# Nanobody mutations against a Bacteroidota ABM domain-containing protein

The target is an ABM domain-containing protein from Bacteroidota: MKPATAFPLLLAGALLAYSCSRPAGKAPAAAPQNMMIRLSEIEIEPRYLAEYTAILREESASSVRLEPGVISIYPMQQQAAPQQIRILEIYASQEAYQAHLKTPHFQKYKTSTLPMVKALRLIDMQAIDPATMPALFRKLQR

The starting nanobody, numbered sequentially rather than by an antibody scheme: QVQLVETGGGLVQPGGSLRLSCTASGFTYNIPLMTWYRQAPGKQRELVAVIFIENNNTNYTDSVRGRFTISRDNTKNMVYLQMNSLKPEDTAVYYCNVDYSSSWGQGTQVTVSS

A model of the two together, with the target as the first chain:
């Protein structure tokens, strides 16, 4: 088995899963190994929960819509304790994360909500199976 | 990797003032924001203040608004926390942070006690 034989197969046979993660050819898809993944754990002062949730919804929607480098800002709350917020954050790269921090919609979110936050913990994460991630989200577009 | 050094803590009486300083070094990009946190004994670390570097926009938690001021020195990569009208409940270790990162300095102890 010759090493040179593997080169042509990579060029010709690579109808890889990375092609499946992109809408019709244009979007700058993240390389999965370059993604920055973070779980945000946020406790909200209960009196602010409704206001915070509305602001968070707007920020997450704006970020995903306006920033190609924001793959996910996916806010969730515990069912039994809705003041306990969890956000799955996925950025295409460290550079995409830095760009996100400079956007007007992120700055508005942080300046508006800082008084509402009782506790914040940011947990750096690594994907166990990044290759499956695009298929999961496509199921929502049926 | 960013290294963070906090200074300026100390023991002060209620109603007193302190100015904390933070030096951030070892970064290879323009820092978009810096923050101050504090951690009282037995409590989780809590946000105190944020400053956005490009436009100097700031905000504070309600417990410190009107008493604390975050500011920066563009020429020295430094951020400050001016703390006025200090109260016993402000007693904590104070930490600065860059970009909401997971990197932390040793912090600086502030103790407000009569």
């Amino acid at each position: 088995m010759k090493p040179a034989t593997a080169f042509p197969l990579l060029l010709a046979g690579a109808l890889l899963a990375y092609s499946c993660s992109r809408p019709a050819g244009k979007a700058p898809a993240a390389a999965p190994q370059n993604m920055m993944i973070r779980l945000s754990e946020i406790e909200i002062e209960p009196r602010y929960l409704a206001e915070y949730t509305a602001i968070l919804r707007e920020e997450s929607a704006s970020s995903v819509r306006l920033e190609p480098g924001v793959i996910s800002i996916y806010p969730m709350q515990q069912q039994a304790a809705p003041q306990q917020i969890r956000i799955l954050e996925i950025y295409a790269s460290q550079e995409a994360y830095q760009a996100h921090l400079k956007t007007p919609h992120f700055q508005k979110y942080k300046t508006s909500t800082l008084p509402m936050v009782k506790a914040l913990r940011l947990i750096d994460m690594q994907a166990i199976d990044p290759a499956t991630m695009p298929a999961l989200f496509r199921k929502l577009q049926r | 990797q960013v290294q963070l050094v906090e200074t300026g803590g100390g023991l002060v009486q209620p109603g007193g003032s302190l100015r904390l300083s933070c030096t951030a070094s070892g970064f290879t990009y323009n820092i978009p924001l810096m923050t101050w946190y504090r951690q009282a004994p037995g409590k989780q670390r809590e946000l105190v203040a944020v400053i956005f570097i490009e436009n100097n926009n700031t905000n504070y938690t309600d417990s410190v608004r009107g008493r604390f001021t975050i500011s920066r020195d563009n020429t020295k990569n430094m951020v400050y926390l001016q703390m006025n009208s200090l109260k016993p409940e402000d007693t904590a270790v104070y930490y600065c942070n860059v970009d909401y990162s997971s990197s932390w300095g040793q912090g600086t102890q502030v103790t407000v006690s009569s």

All structures and effects on binding described here are computed predictions, not laboratory measurements.

## The CDR loops against the target's helices and strands

What happens with L33→W and Y100→D? In the starting binder, the first parent, L33 of CDR1 rests on target L101, while Y100 of CDR3 lies against target F106, K110 and L122 and makes a backbone hydrogen bond to R38. The variant ranks far worse and is dropped. It has no reliable pose, so crowding at 33 and loss of a ring at 100 are only possible explanations.

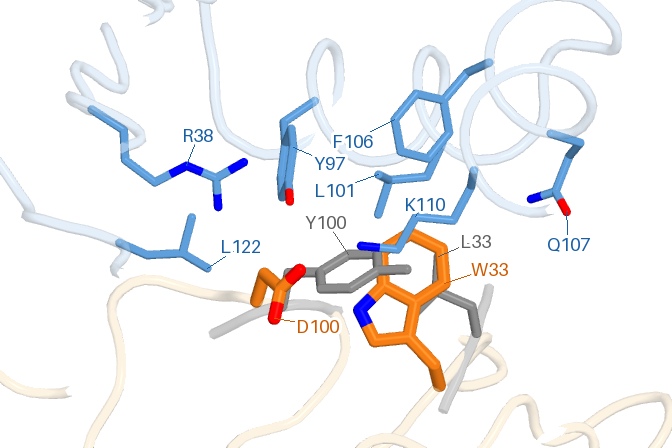
Y100→D and L33→W near target R38, L101, F106, K110 and L122, with old side chains gray, new ones orange and target residues blue. Each close-up shows one of several predicted models, with close polar atoms joined by dashes; the discussion ignores those that don't recur across predictions.

How do Y29→S and F52→N fare? Binder Y29 touches target Q98, and F52 of CDR2 covers the helical target residues F106, Q107, K110 and T111. The predicted effect is negative, and the parent stays. The variant's placement is uncertain; small polar side chains may fail to cover what the rings did.

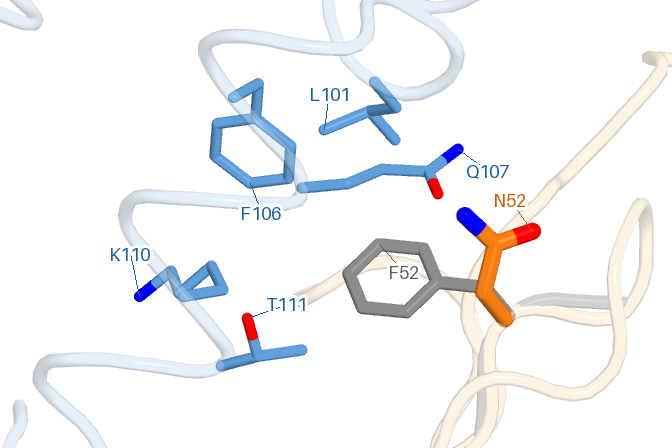
F52→N, overlaid on the parent's pose, beside target F106, Q107, K110 and T111.

What do N30→R and S102→Q do? Binder N30 grazes target K102, and binder S102 hydrogen-bonds to D124 on a target strand. The ranking hardly moves, and neither mutation is kept. R30 remains marginal, while Q102 lies against target D124 and hydrogen-bonds to the L122 backbone. Binder D62 gains a salt bridge to target R47 as binder T61 leaves target L114, so the exchanges may cancel.

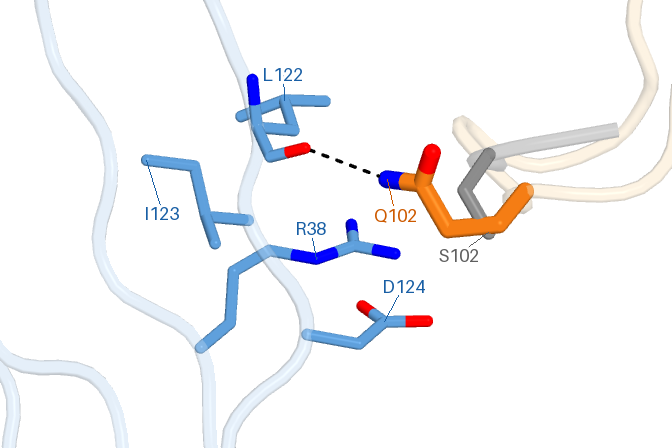
S102→Q with target R38, L122, I123 and D124.

What follows from N30→G and D99→P? Binder N30 has little contact, but D99 touches target L101 and hydrogen-bonds to Q98 and, through its own backbone, to Y97. The calculation strongly disfavors the pair, which is discarded. No dependable pose emerges. Proline lacks an amide hydrogen and restricts the backbone, which could disturb CDR3, though this step does not isolate it.

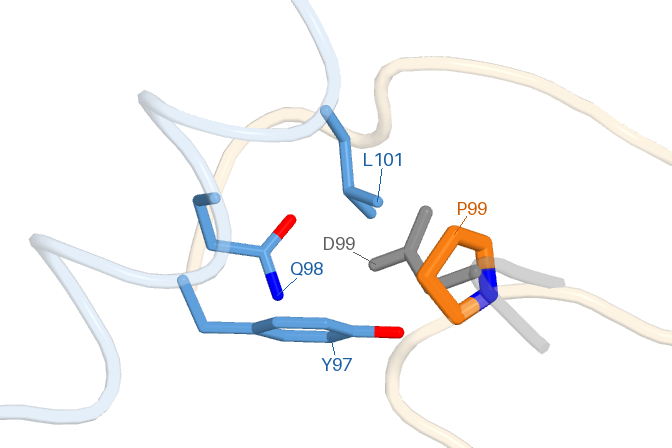
D99→P, overlaid on the parent's pose, near target Y97, Q98 and L101.

How does the binder respond to Y100→W and S102→G? Its Y100 contacts target R38, F106, K110 and L122, and its S102 bonds to target D124. The mutations are expected to reduce affinity greatly, so the parent stands. The complex cannot be modelled with confidence. The larger ring may not fit, or glycine may loosen the loop while removing a hydroxyl.

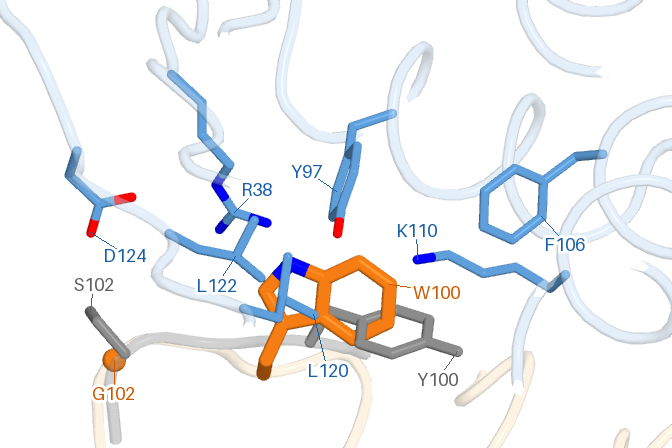
Y100→W and S102→G, overlaid on the parent's pose, with target R38, F106, K110, L122 and D124.

## CDR1 and the surface around target L101

What comes of N30→D and L33→F? Binder N30 brushes target K102, and L33 sits on target L101. This variant ranks far better and becomes the parent. D30 stays peripheral, whereas F33 reaches both target L101 and F106. In the binder's framework, Y37 and L47 gain contacts with target L120 and V117, respectively, and D62 forms a salt bridge with target R47. Binder F52 leaves target F106, N55 loses its bond to target Q107, and T61 leaves target L114. A phenyl ring plausibly suits this hydrophobic patch, but the two mutations share the credit.

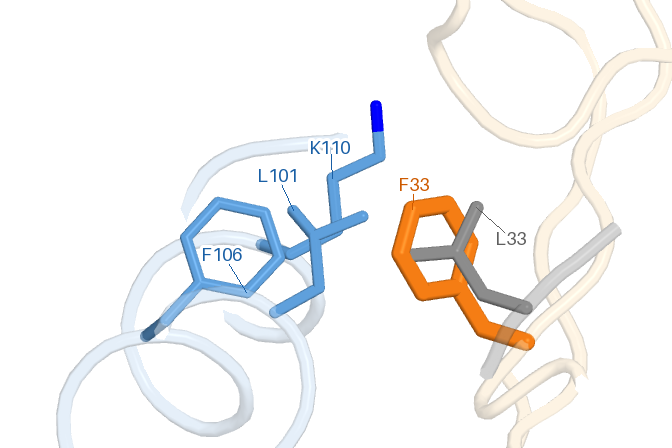
L33→F with target L101, F106 and K110.

What does P32→K do alone? The binder's proline lies against target L101 and K102. The predicted effect is strongly negative, and proline stays. Although no trustworthy pose shows why, a long, positive side chain probably fits poorly beside a leucine and another lysine.

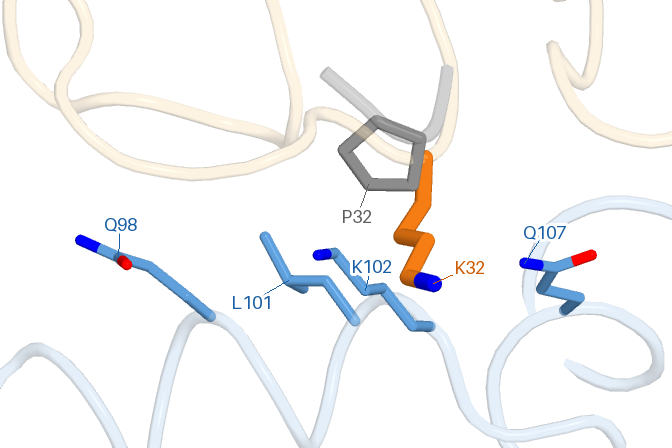
P32→K, overlaid on the parent's pose, near target Q98, L101, K102 and Q107.

## The helical face from target Q94 to T111

Where do F52→D and D99→S lead? In this parent, binder F52 touches target Q107, K110 and T111. Binder D99 now forms a salt bridge with target K110, touches L122 and makes backbone hydrogen bonds to R38 and Y97. The pair is heavily disfavored by the calculation and left behind. Its pose is unresolved; losing either the nonpolar surface at 52 or the charge at 99 could be responsible.

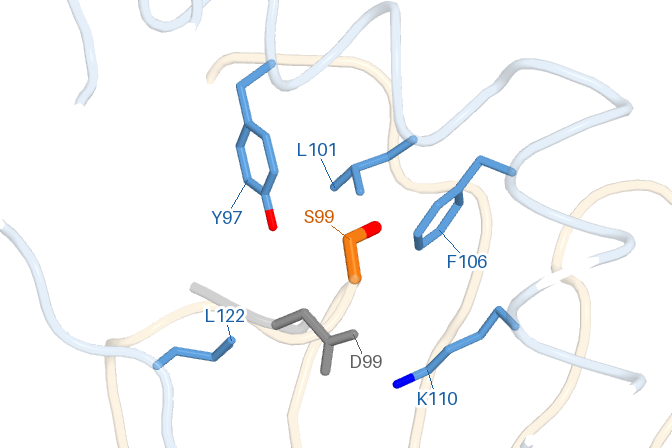
D99→S, overlaid on the parent's pose, with target Y97, K110 and L122.

What about D99→N with Y100→G? Binder D99 pairs with target K110, while Y100 now hydrogen-bonds to target Q94 and leans on Y97. The variant ranks worse and is not kept. N99 bonds to target Y97 and Q98 and touches L101, and G100 takes over the backbone bond to target R38. CDR1 gains contacts with target Q94, E95 and K102, but binder S101 loses target L122 and D124. Those losses, with the missing salt bridge and ring, may outweigh the gains.

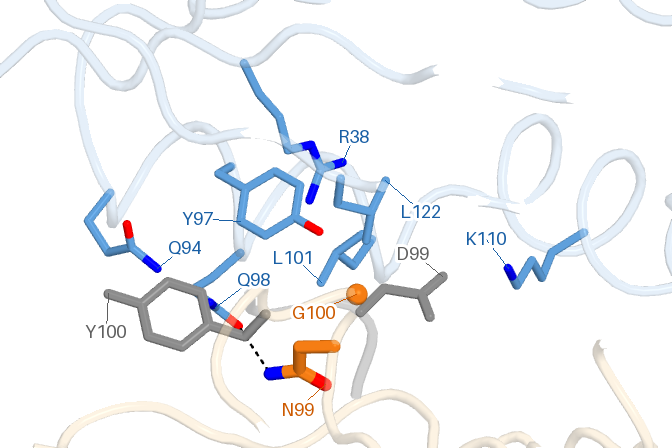
D99→N and Y100→G among target R38, Q94, Y97, Q98, L101 and K110.

How do N55→T and N59→I play out in CDR2? Binder N55 only skims target Q107, whereas N59 rests on target T111 and hydrogen-bonds to its backbone. The step is expected to reduce affinity sharply, and the parent is retained. No clear pose results. Isoleucine's side chain cannot make that hydrogen bond, a plausible cause that is not separated from the change at 55.

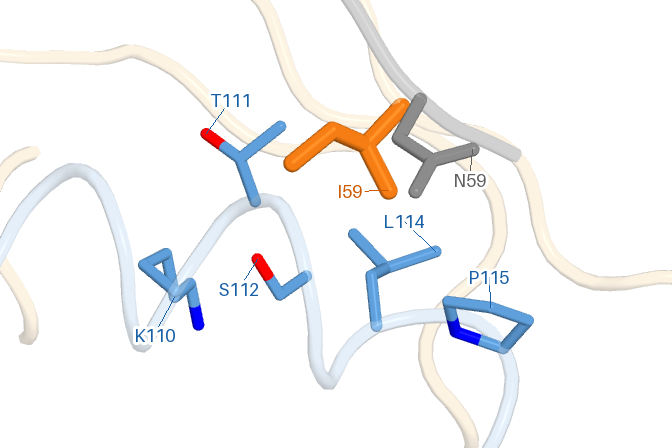
N59→I, overlaid on the parent's pose, near target T111, S112, L114 and P115.

What is the effect of F33→H and F52→W? Binder F33 covers target L101 and F106, and F52 meets target Q107, K110 and T111. The pair ranks far worse and is set aside. With the geometry uncertain, one can only infer that histidine is too polar or tryptophan too bulky.

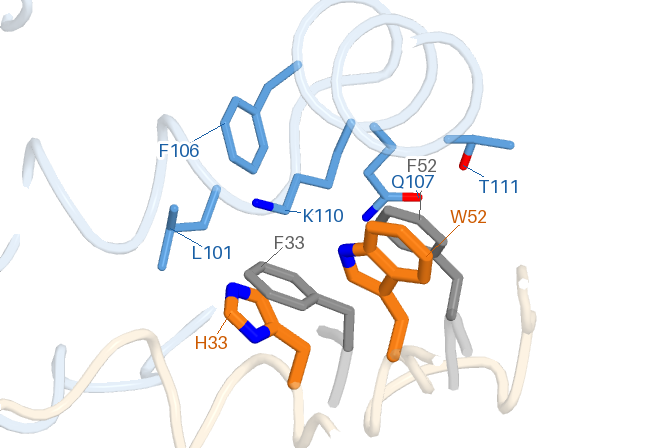
F52→W and F33→H with target L101, F106, Q107, K110 and T111.

What if P32→Y accompanies N59→I? Binder P32 contacts target L101 and K102, and N59 bonds to the target T111 backbone. The calculation strongly disfavors this variant, so the parent is unchanged. There is no settled pose to inspect. Tyrosine may crowd the helix, and N59→I has now appeared in two large setbacks, though never alone.

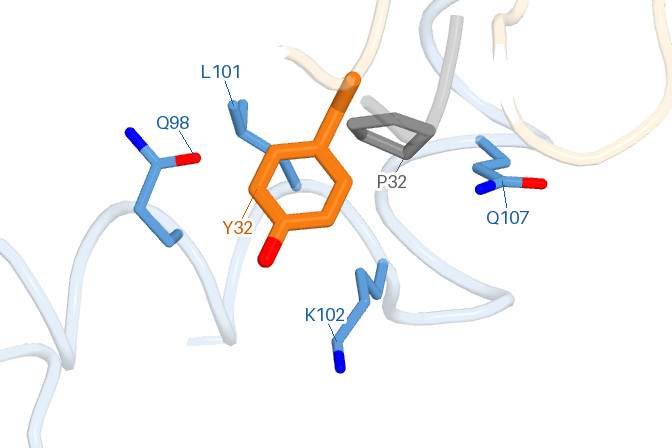
P32→Y beside target Q98, L101, K102 and Q107.

How does F52→L fare by itself? The binder's ring lies across target Q107, K110 and T111. The mutation is expected to enhance affinity and enters the parent. L52 keeps target Q107 and T111 but gives up K110, and binder V50 gains contact with target T111. A smaller hydrophobic side chain may let CDR2 settle more closely against the helix.

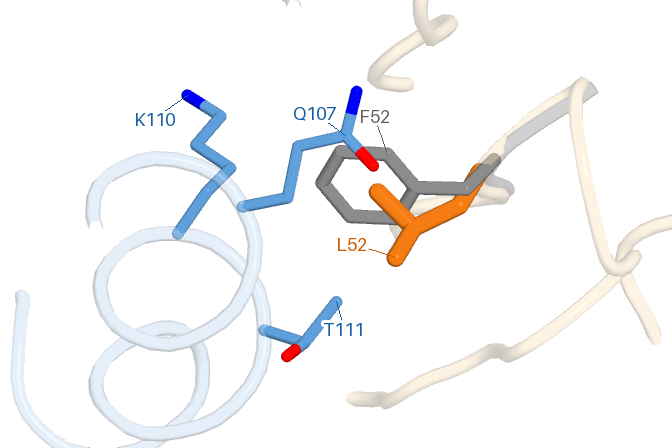
F52→L with target Q107, K110 and T111.

## CDR3 and CDR1 near target D124 and K102

What does S101→T change? Binder S101 touches target L122 and hydrogen-bonds to D124. The predicted effect is about neutral, and serine stays. T101 preserves both interactions and adds packing against target D124, while binder N59 reaches target P115. The shared hydroxyl may be what matters, since the extra contacts bring no evident benefit.

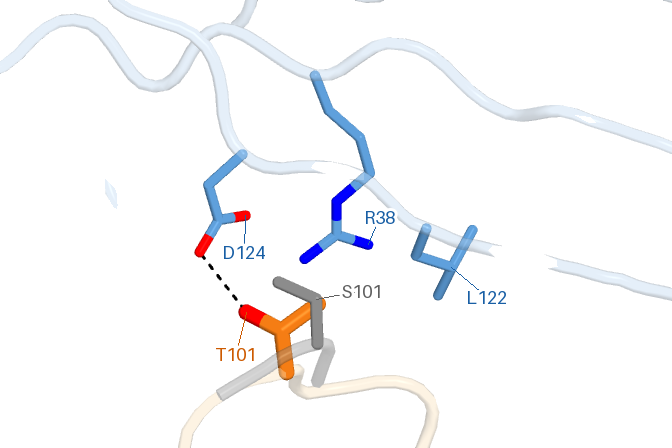
S101→T with target R38, L122 and D124.

What results from D30→G and Y100→R? Binder D30 grazes target K102, and Y100 lies against target Q94 and Y97, hydrogen-bonding to the former. The variant ranks about level with the parent and is not adopted. G30 has no persistent contact, R100 only brushes target Q98 and L122, and binder Y29 gains a backbone hydrogen bond to target K102. Either the tyrosine ring is dispensable in this parent or the new bond may compensate.

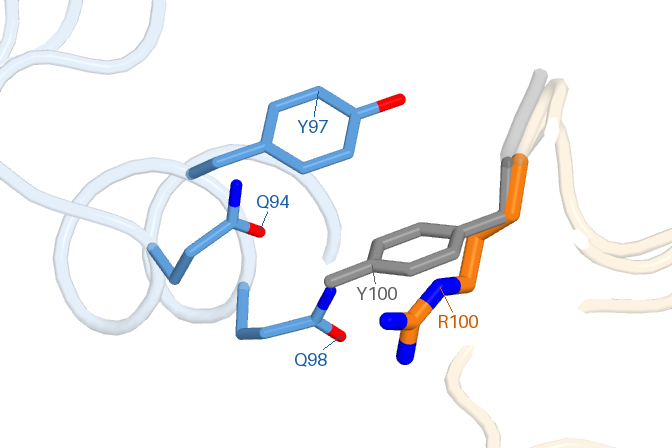
Y100→R near target Q94, Y97 and Q98.

How do P32→A and S102→T compare with the parent? Binder P32 sits against target L101 and K102, while binder S102 now scarcely reaches target D124. The calculation favors the pair, and both are carried forward. A32 keeps target L101, and T102 lies against target L122 and D124, hydrogen-bonding to the latter. Binder F33 adds target Q107, and binder L47 leaves target L114. Binder D99 gains target L101 but loses its salt bridge, and the backbone bond to target R38 passes from D99 to Y100. Alanine's compactness, threonine's added contacts or both may explain the gain.

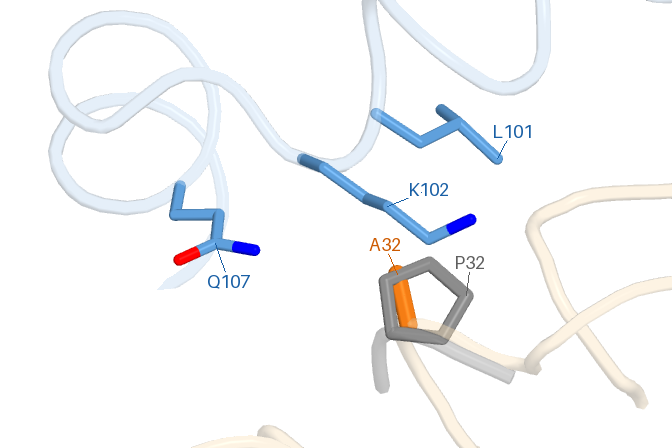
P32→A with target L101, K102 and Q107.

## The whole interface

The best design carries N30→D, P32→A, L33→F, F52→L and S102→T. It ranks far better than the start, and its interface is predicted with confidence.

Its sequence is: QVQLVETGGGLVQPGGSLRLSCTASGFTYDIAFMTWYRQAPGKQRELVAVILIENNNTNYTDSVRGRFTISRDNTKNMVYLQMNSLKPEDTAVYYCNVDYSTSWGQGTQVTVSS

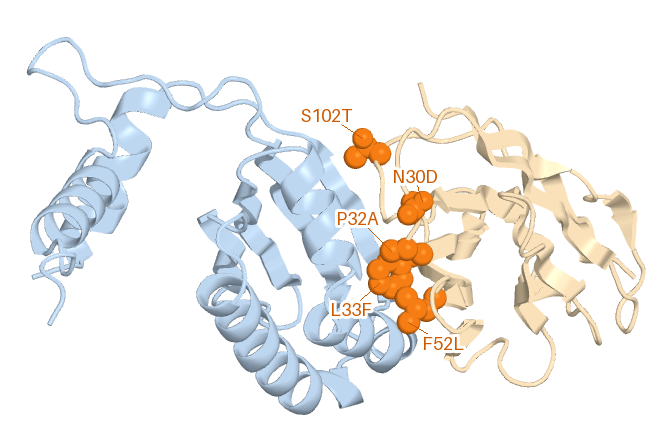
The final complex, with the target pale blue, the binder pale orange and side chains that differ from the start as orange spheres.

What does this target want from a binder? Along its helices, the predictions favor nonpolar side chains of the appropriate size: a compact residue at binder position 32 against target L101, phenylalanine at 33 over target L101 and F106, and leucine at 52 against target Q107 and T111. Only the leucine's benefit is shown in isolation. Binder L47 and V50 extend this surface toward target L114, V117 and L120.

Around that core, the favored design has polar partners: binder N59 for the target T111 backbone, D62 for target R47, and threonine at 102 for target D124. The binder's backbone at 99 and 100 bonds to target Y97 and R38, and aspartate is the best-supported choice at 99, even without its salt bridge. Binder position 30 appears tolerant, and 101 accepts serine or threonine.

The predictions argue against lysine at binder position 32. On the weaker evidence of paired mutations, they also discourage tyrosine at 32, histidine or tryptophan at 33, asparagine, aspartate or tryptophan at 52, isoleucine at 59, and proline, serine or asparagine at 99. At 100, they support keeping tyrosine, with arginine the only tested replacement whose variant holds its rank.